The target was Barrier-to-autointegration factor 1 from Protacanthopterygii.

Target sequence: MSGNKEGPPTTSQKHRDFVSEPMGNRSVRDVPGIGPAHGRTLEEKGMPRADQMLGDYLKRGRDQGQFQDNLKNTTGANAKHQRDAYNGMKEWTDNNM

Starting antibody Fv, numbered sequentially along each chain: VH: EVQLVQSGAEVKKPGESLKISCKGSGYTFTDSSIGWVRQMPGKGLEWMGIIIVELDVARYSPSFQGQVTISADKSITTAYLQWSSLKASDTAMYYCARARMPYPSPAFYLWGQGTLVTVSS VL: DIVMTQTPLSSPVTLGQPASISCRSSQSIVTSLGLIRLSWLQQRPGQPPRLLIYEASNRASGVPDRFSGSGAGTDFTLKISRVEAEDVGVYYCMQNSGFTITFGGGTKVEIK

Computed backbone of the complex, before any changes:
Amino acid sequence: MSGNKEGPPTTSQKHRDFVSEPMGNRSVRDVPGIGPAHGRTLEEKGMPRADQMLGDYLKRGRDQGQFQDNLKNTTGANAKHQRDAYNGMKEWTDNNM
Amino acid sequence: EVQLVQSGAEVKKPGESLKISCKGSGYTFTDSSIGWVRQMPGKGLEWMGIIIVELDVARYSPSFQGQVTISADKSITTAYLQWSSLKASDTAMYYCARARMPYPSPAFYLWGQGTLVTVSS
Amino acid sequence: DIVMTQTPLSSPVTLGQPASISCRSSQSIVTSLGLIRLSWLQQRPGQPPRLLIYEASNRASGVPDRFSGSGAGTDFTLKISRVEAEDVGVYYCMQNSGFTITFGGGTKVEIK
């Protein structure tokens, strides 16, 4: 199990790196759960930056279902990847906004 | 050099529309959030909402959801607070304030001078 | 919403003496990375608010060191070690945890 306070092995190094740093102009590929294939799809659809995905998350009122459904419809991401991206956005905003 | 400059005082009648402005200068406008705060005469501070300028996302306090519109125009570095139909109870001082996106930053680090809005028959 | 409760409502203080203002949040305002989302604002008569303290204990630029903040979890304190005439005004705590901002009710500091 990871050394996290909540103890979930689900928090990857990518997740921890993402939530602990400013959004800036980071790539959408830096978002937890967004791998090379899905990142490429997002870039092609006009969402190359993490802050654009953050904008979508916020416009949906931080609603988990709406965010995850949009990611699924846009990229075909599986449920785990959808949840990883949501959790990344949620924790980032909890710490940075 | 770093400033938020608000539009001047307004005297209005109930039912009229109003849009007040908050112009930022001396910093990168799009790296900021601009919040709006109401202070009724003799009362405390009330958060109305915030716009994240780069993302064009506005969020509202539950008390103000549907009561006002918060927007920004990046081309002139200006945020707005707007009513479609004013009420006498909207009489107050309205402040804008800047919060930085990069963390760990203070909320509302920089404040405008305030815009007094008086709504009376 | 997170409720911020300030005490006292009014703090009359003899010039040169200390003042202490308390703020309590209805729930923790500490983030998962340990950031304390608590600020203190000063509003002098006829002026806009001014940031004094951020993250519970850090003084904003230009704020004299007679102002200090402390606290963790849900209980926070602003102290003025020696009140000066220019410190008259209303002080607010503010939380910016998550996606919501709320203010305390304010504490009026005045010279008696």
């Amino acid at each position: 199990m990871s050394g996290n306070k909540e103890g979930p092995p689900t928090t990857s190094q990518k997740h921890r790196d993402f939530v602990s740093e400013p959004m800036g102009n980071r790539s959408v590929r830096d978002v937890p759960g967004i791998g090379p294939a899905h990142g490429r799809t997002l870039e092609e659809k006009g969402m190359p930056r993490a802050d654009q995905m953050l904008g979508d998350y916020l416009k949906r009122g931080r609603d988990q279902g709406q965010f995850q459904d949009n990611l699924k419809n846009t990229t075909g991401a599986n449920a785990k990847h959808q949840r990883d991206a949501y959790n990344g956005m949620k924790e980032w905003t909890d710490n940075n906004m | 050099e770093v400033q938020l400059v608000q539009s001047g005082a307004e005297v209005k009648k109930p039912g009229e529309s109003l849009k007040i402005s908050c112009k930022g200068s001396g910093y990168t406008f799009t790296d900021s959030s601009i919040g709006w705060v109401r202070q009724m005469p003799g009362k405390g501070l009330e958060w109305m909402g915030i716009i994240i300028v780069e993302l064009d996302v506005a969020r509202y306090s539950p008390s103000f959801q549907g009561q006002v519109t918060i927007s920004a125009d990046k081309s002139i570095t200006t945020a707005y607070l707007q009513w479609s139909s004013l009420k006498a109870s909207d009489t107050a001082m309205y402040y804008c304030a800047r919060a930085r996106m990069p963390y760990p930053s203070p909320a509302f680090y920089l404040w405008g001078q305030g815009t007094l809005v008086t709504v009376s028959s | 919403d997170i409720v911020m409760t300030q005490t006292p409502l009014s703090s009359p203080v003899t010039l040169g003496q200390p003042a202490s203002i308390s703020c309590r949040s209805s729930q923790s305002i500490v983030t998962s990375l340990g950031l304390i989302r608590l600020s203190w604002l000063q509003q002098r008569p006829g002026q806009p608010p001014r940031l004094l303290i951020y993250e519970a204990s850090n003084r904003a630029s230009g704020v004299p060191d007679r102002f200090s903040g402390s606290g963790a979890g849900t209980d926070f304190t602003l102290k003025i070690s020696r009140v000066e005439a220019e410190d008259v005004g209303v002080y607010y705590c503010m939380q910016n945890s998550g996606f919501t901002i709320t203010f305390g009710g304010g504490t009026k500091v005045e010279i008696k």

All structures and outcomes described here were predicted by computation, and none was measured in an assay.

The first step, light-chain Leu33Trp, ranked far lower than the starting design, which remained the baseline. In CDR-L1, the leucine had rested against target Ser20 and Asn95, and its backbone had hydrogen-bonded to Asn95. The variant could not be placed reliably on the target, possibly because the indole was too large for this space.

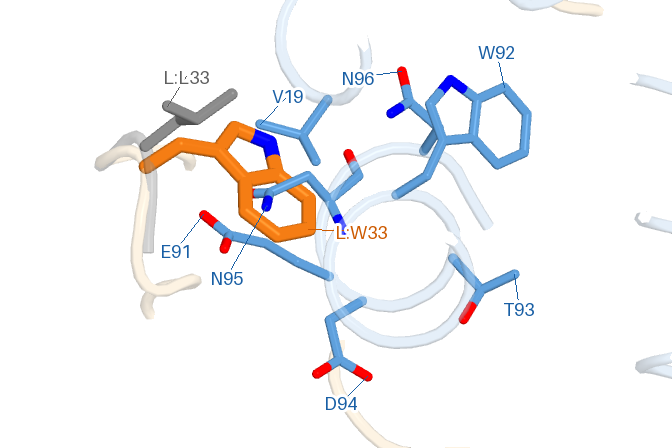
Light-chain Leu33Trp is laid onto the baseline pose near target Val19, Glu91 and Asn95, with the old side chain gray, the new one orange and target residues blue. Throughout, dashed lines are the polar contacts of just the one model drawn; only those that persist from model to model count as bonds in the text.

Heavy-chain Val57Trp, in CDR-H2, ranked level with the baseline and was not kept. Valine had touched target Leu58 and Lys59, whereas tryptophan met only Leu58. Elsewhere, light-chain Phe99 reached target Thr93 and heavy-chain Tyr103 lost target Asn96. Extra bulk appeared to be tolerated here without benefit.

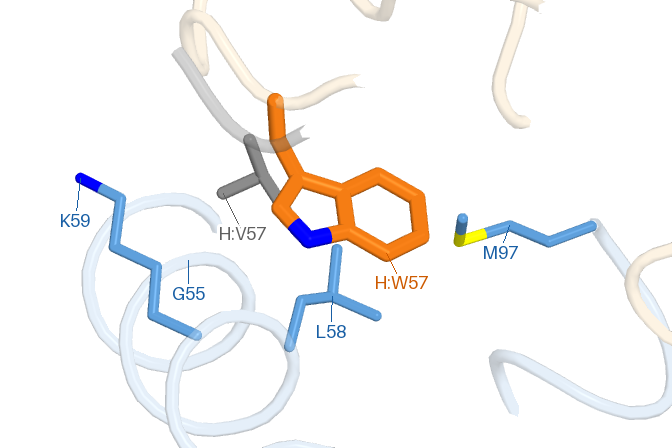
Heavy-chain Val57Trp is shown with target Gly55, Leu58, Lys59 and Met97.

At the same position, heavy-chain Val57Glu was greatly inferior by the score. No dependable pose emerged, although target Lys59 offered an opposite charge. Since valine and tryptophan were both accepted, the likely difficulty was a carboxylate placed against the nonpolar side chain of target Leu58.

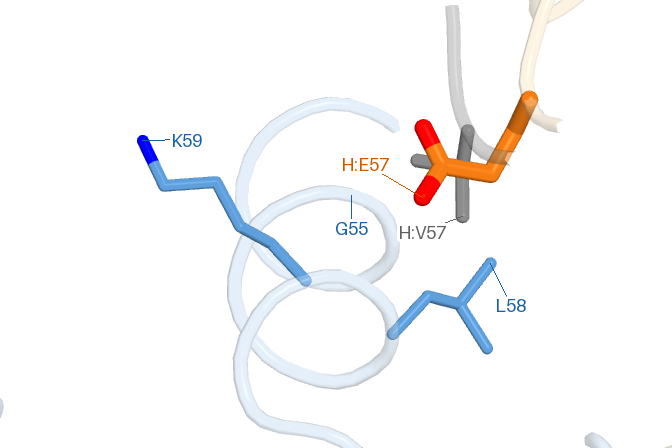
Heavy-chain Val57Glu is shown beside target Gly55, Leu58 and Lys59.

Combining heavy-chain Tyr103Gly with light-chain Thr31Ile gave a design that ranked much lower. The CDR-H3 tyrosine had hydrogen-bonded to the backbone of target Ser20 and covered Ser20, Glu21, Pro22 and Asn96, while the threonine had hydrogen-bonded to target Asn95. Neither replacement could supply those side-chain bonds. The complex was no longer predicted with confidence, and either substitution might have been responsible.

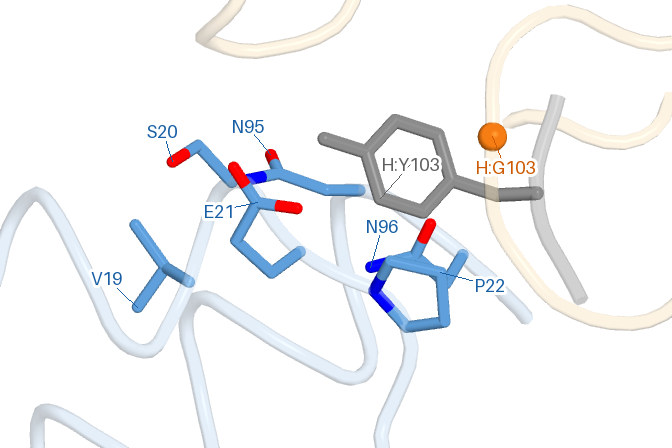
Heavy-chain Tyr103Gly appears with target Ser20, Glu21, Pro22 and Asn96.

Heavy-chain Ile52Ser with light-chain Phe99Asp left the ranking about unchanged, and neither was retained. The isoleucine had lain against target Met97, which serine only grazed. In CDR-L3, aspartate exchanged the ring's contacts with target Leu58, Arg62 and Met97 for a salt bridge to Arg62. Heavy-chain Arg59 also came near that positively charged target residue, and light-chain Leu35 met target Asn95. The gains and losses may have cancelled.

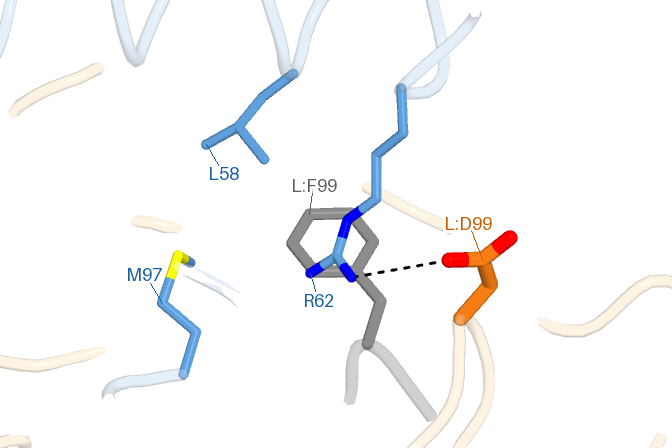
Light-chain Phe99Asp is drawn with target Leu58, Arg62 and Met97.

The pairing of light-chain Ser32Met and Arg37Leu was far inferior by the score. The serine had formed hydrogen bonds with target Glu91 and Asn95, and the arginine with the backbone of target Met97. Their nonpolar replacements yielded no trustworthy pose, suggesting that at least one of these polar residues mattered.

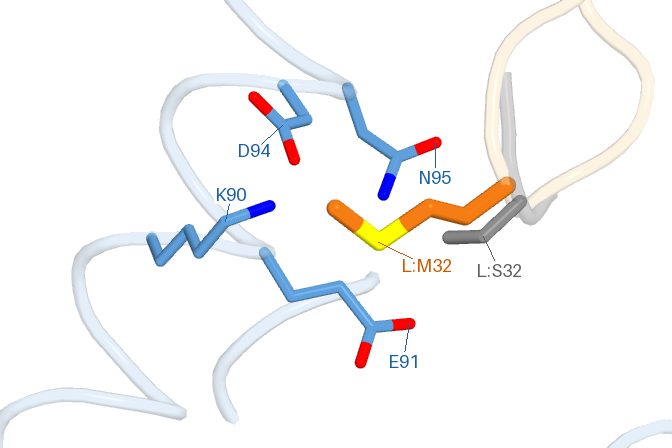
Light-chain Ser32Met is overlaid on the baseline pose near target Glu91, Asp94 and Asn95.

Heavy-chain Tyr103Phe together with light-chain Leu33Phe ranked far lower as well. Both original residues had contacted target Ser20, and the new arrangement could not be modelled reliably. One substitution removed a hydroxyl able to bond to the target backbone, and the other introduced a ring where tryptophan had fared poorly. Their effects could not be separated.

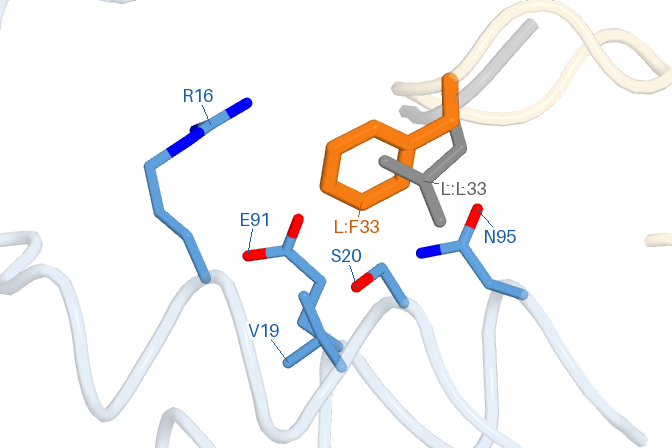
Light-chain Leu33Phe is superimposed on the baseline pose beside target Val19, Ser20 and Asn95.

Heavy-chain Leu55Phe ranked higher and became the new baseline. Leucine had contacted target Asp51 and Leu54; phenylalanine kept these and extended to Gly55 and Leu58, although heavy-chain Tyr103 lost its contact with target Asn96. A glycine leaves a shallow hollow on a helix surface, and the flat ring plausibly covered it more fully.

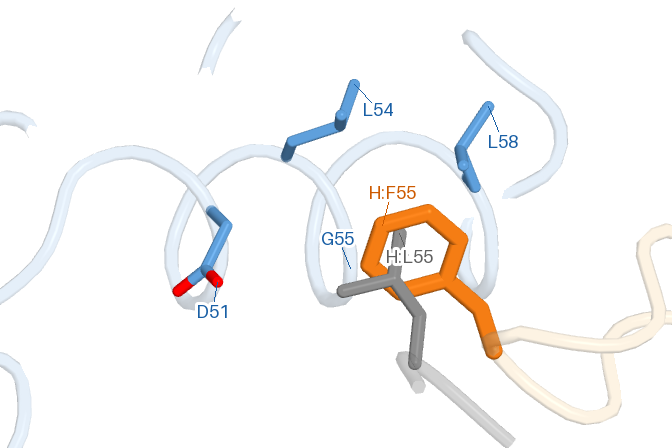
Heavy-chain Leu55Phe is shown with target Asp51, Leu54, Gly55 and Leu58.

In CDR-H3, heavy-chain Pro102Leu was roughly equivalent by the score and was set aside. Proline and leucine each leaned on target Trp92, so the larger side chain found no additional partner.

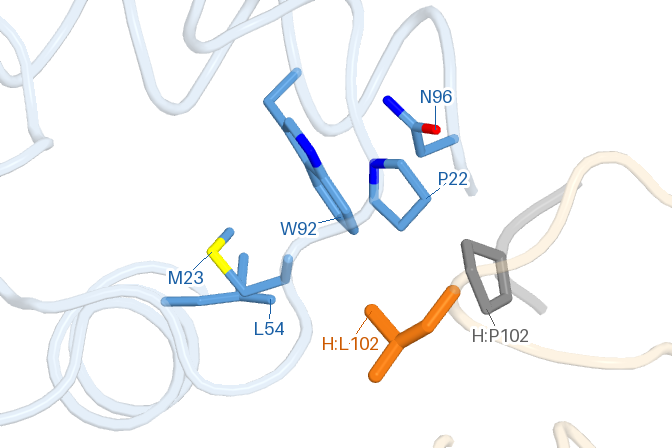
Heavy-chain Pro102Leu appears among target Pro22, Leu54, Trp92 and Asn96.

With heavy-chain Phe55Val, the design ranked lower than the baseline. Valine still touched target Asp51 and Gly55 but lost Leu54 and Leu58. It was probably too short to reach the leucines that gave this part of the helix its hydrophobic character.

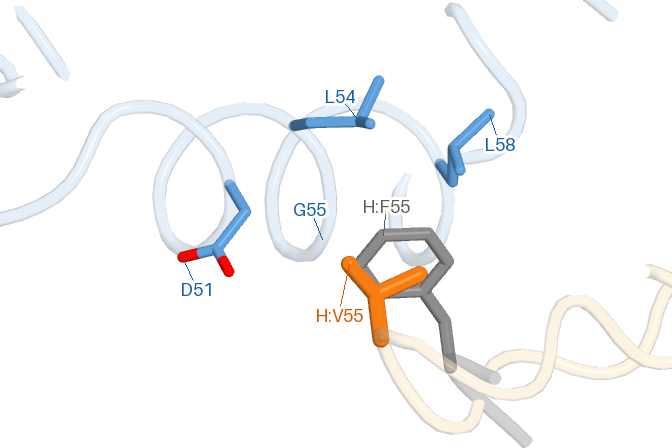
Heavy-chain Phe55Val is drawn beside target Asp51, Leu54, Gly55 and Leu58.

Light-chain Ser32Tyr proved greatly inferior by the score. Serine's hydrogen bonds to target Glu91 and Asn95 gave way to a complex of uncertain geometry. Tyrosine also carries a hydroxyl, but holds it much farther from the backbone, so the site seemed to need small size along with polarity.

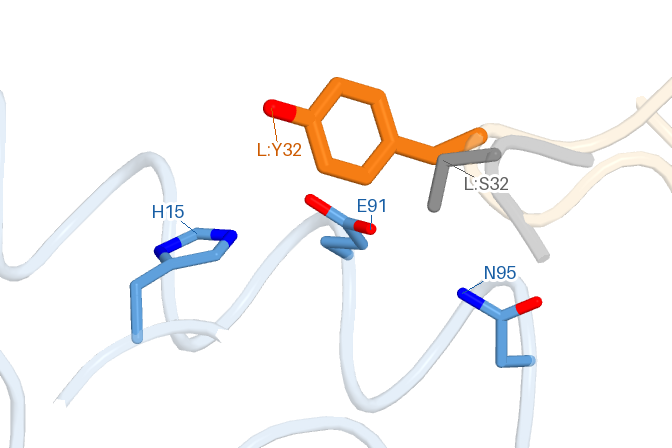
Light-chain Ser32Tyr is laid onto the baseline pose with target His15, Glu91 and Asn95.

Heavy-chain Phe55Tyr ranked about equally with the baseline, and phenylalanine stayed. Tyrosine preserved the contacts with target Leu54, Gly55 and Leu58 while giving up Asp51. Taken with the valine result, this suggested that covering the leucines mattered more than touching the aspartate.

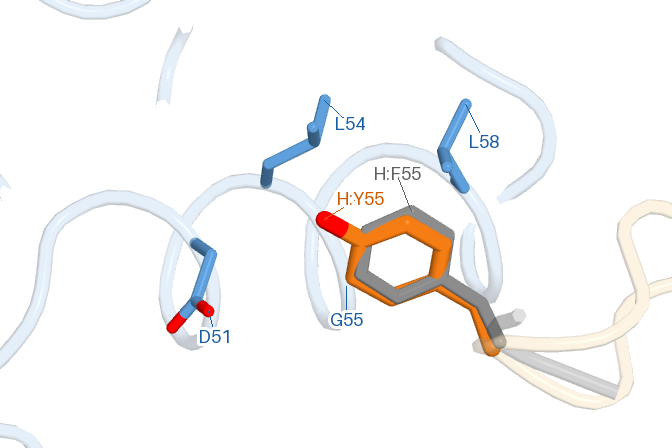
Heavy-chain Phe55Tyr is shown alongside target Asp51, Leu54, Gly55 and Leu58.

The next step, light-chain Phe99Leu, was superior by the score and was carried forward. Phenylalanine had met target Leu58, Arg62 and Met97, whereas leucine retained only Arg62. The contacts did not explain the improvement.

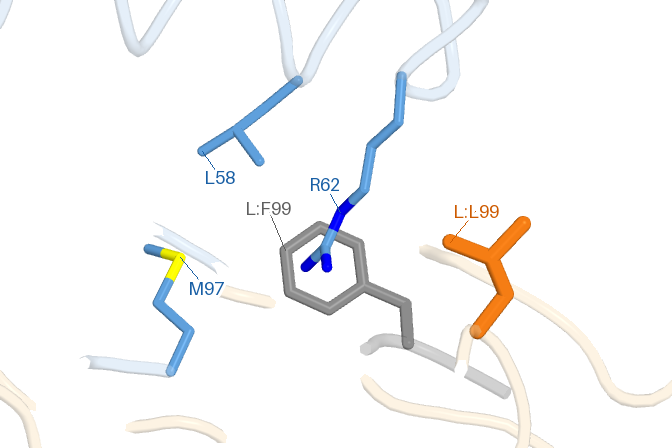
Light-chain Phe99Leu appears with target Leu58, Arg62 and Met97.

In CDR-H1, heavy-chain Ser33Ile ranked higher and joined the baseline. Serine had made no consistent contact, but isoleucine reached target Met97, whose flexible, nonpolar side chain suits an aliphatic partner. Nearby, heavy-chain Arg59 settled against target Arg62, the backbone of light-chain Gly98 hydrogen-bonded to that same residue, and light-chain Leu99 shifted from it to target Thr93. The benefit may have come from the direct contact, these adjustments or both.

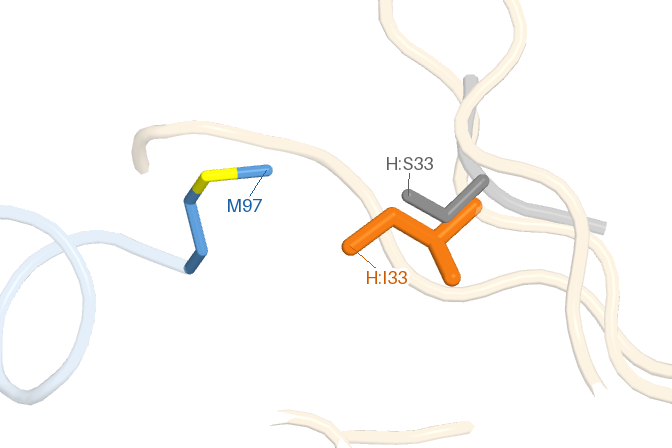
Heavy-chain Ser33Ile is drawn with target Met97.

Heavy-chain Pro102Glu was inferior by the score. In this baseline, proline only brushed target Asn96. Glutamate lay against target Trp92, and light-chain Thr31 gained packing with target Asn95, but heavy-chain Arg59 and light-chain Leu99 lost theirs with target Arg62 and Thr93, respectively. Because leucine had earlier been tolerated beside Trp92, partial burial of a charge was a plausible cost.

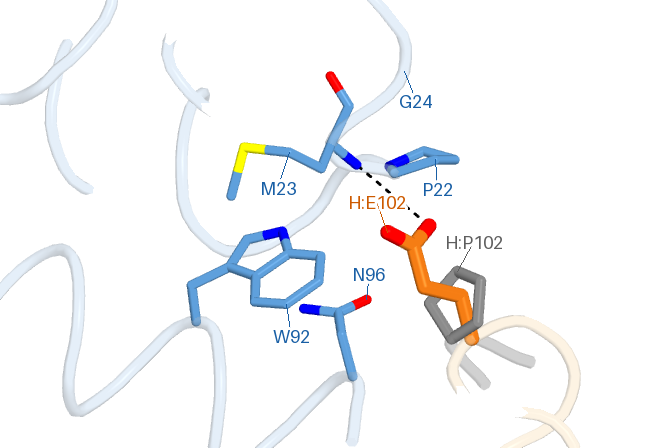
Heavy-chain Pro102Glu is shown among target Pro22, Met23, Trp92 and Asn96.

Introduced together, heavy-chain Pro102Tyr and light-chain Leu35Arg ranked higher, and both were adopted. Where proline had made little contact, tyrosine spanned a hydrophobic patch of target Leu54, Trp92 and Met97. Arginine replaced leucine's packing against target Asn95 with hydrogen bonds to the Asn95 backbone and to Asn96. Heavy-chain Tyr103 also formed a backbone-to-backbone hydrogen bond with target Asn96, and heavy-chain Glu54 no longer sat near the like charge of target Asp51. Both substitutions looked chemically suitable, but neither was tested alone.

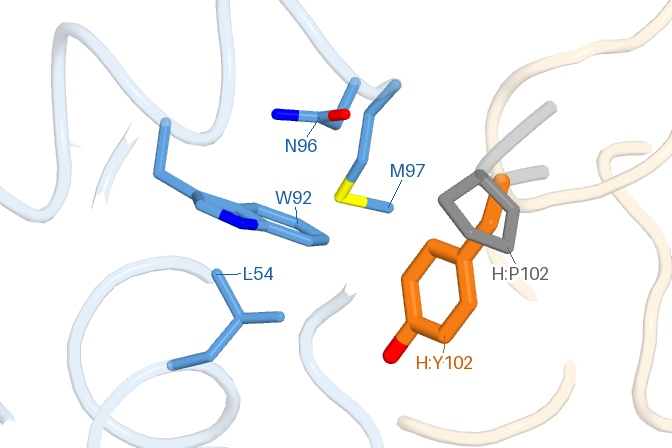
Heavy-chain Pro102Tyr appears with target Leu54, Trp92, Asn96 and Met97.

Heavy-chain Arg59Lys with light-chain Gly98Leu made no clear difference to the ranking, so the baseline stood. Lysine made no lasting contact, shedding both arginine's packing against target Arg62 and the repulsion expected between them. Leucine touched target Asp94 but lacked glycine's backbone hydrogen bond to Arg62. These exchanges may have offset one another.

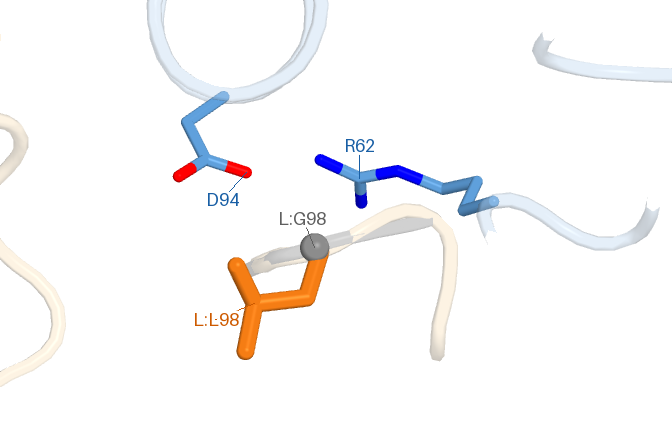
Light-chain Gly98Leu is shown with target Arg62 and Asp94.

The best design overall carried heavy-chain Ser33Ile, Leu55Phe and Pro102Tyr with light-chain Leu35Arg and Phe99Leu. It ranked far higher than the start, and its interface was predicted with confidence.

Its sequence was: VH: EVQLVQSGAEVKKPGESLKISCKGSGYTFTDSIIGWVRQMPGKGLEWMGIIIVEFDVARYSPSFQGQVTISADKSITTAYLQWSSLKASDTAMYYCARARMYYPSPAFYLWGQGTLVTVSS VL: DIVMTQTPLSSPVTLGQPASISCRSSQSIVTSLGRIRLSWLQQRPGQPPRLLIYEASNRASGVPDRFSGSGAGTDFTLKISRVEAEDVGVYYCMQNSGLTITFGGGTKVEIK

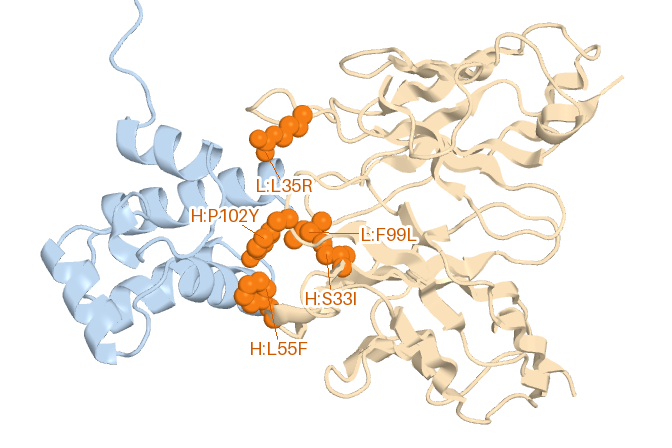
The whole final complex is shown with the target pale blue, the binder pale orange and the side chains that differ from the start as orange spheres.

Taken together, the predictions favored a binder that paired hydrophobic packing, mostly from the heavy chain, with hydrogen bonding, mostly from the light chain. The target helix bearing Leu54, Gly55 and Leu58 was best matched by an aromatic ring at heavy-chain position 55 and a nonpolar residue at 57. Target Met97 was surrounded by heavy-chain Ile52, Met101 and Tyr102 and by light-chain Leu99, with the tyrosine also covering target Leu54 and Trp92. Leucine was preferred to phenylalanine at light-chain position 99, and isoleucine to serine at heavy-chain position 33, although that isoleucine's contact was not evident in the final model.

Near the target's C-terminus, the predictions favored polar partners. Light-chain Thr31 and Ser32 offered small hydroxyl-bearing side chains to target Asn95, with the serine also bonding to Glu91, while light-chain Leu33 fitted against target Ser20 and Asn95. Light-chain Arg35 and Arg37 donated hydrogen bonds along target Asp94 to Met97. The computed rankings argued against aromatic bulk at light-chain positions 32 and 33, glutamate at heavy-chain positions 57 and 102, and a side chain as short as valine at heavy-chain position 55. On the weaker evidence of paired substitutions, they also discouraged removing the hydrogen-bonding groups of heavy-chain Tyr103 and light-chain Thr31 and Arg37.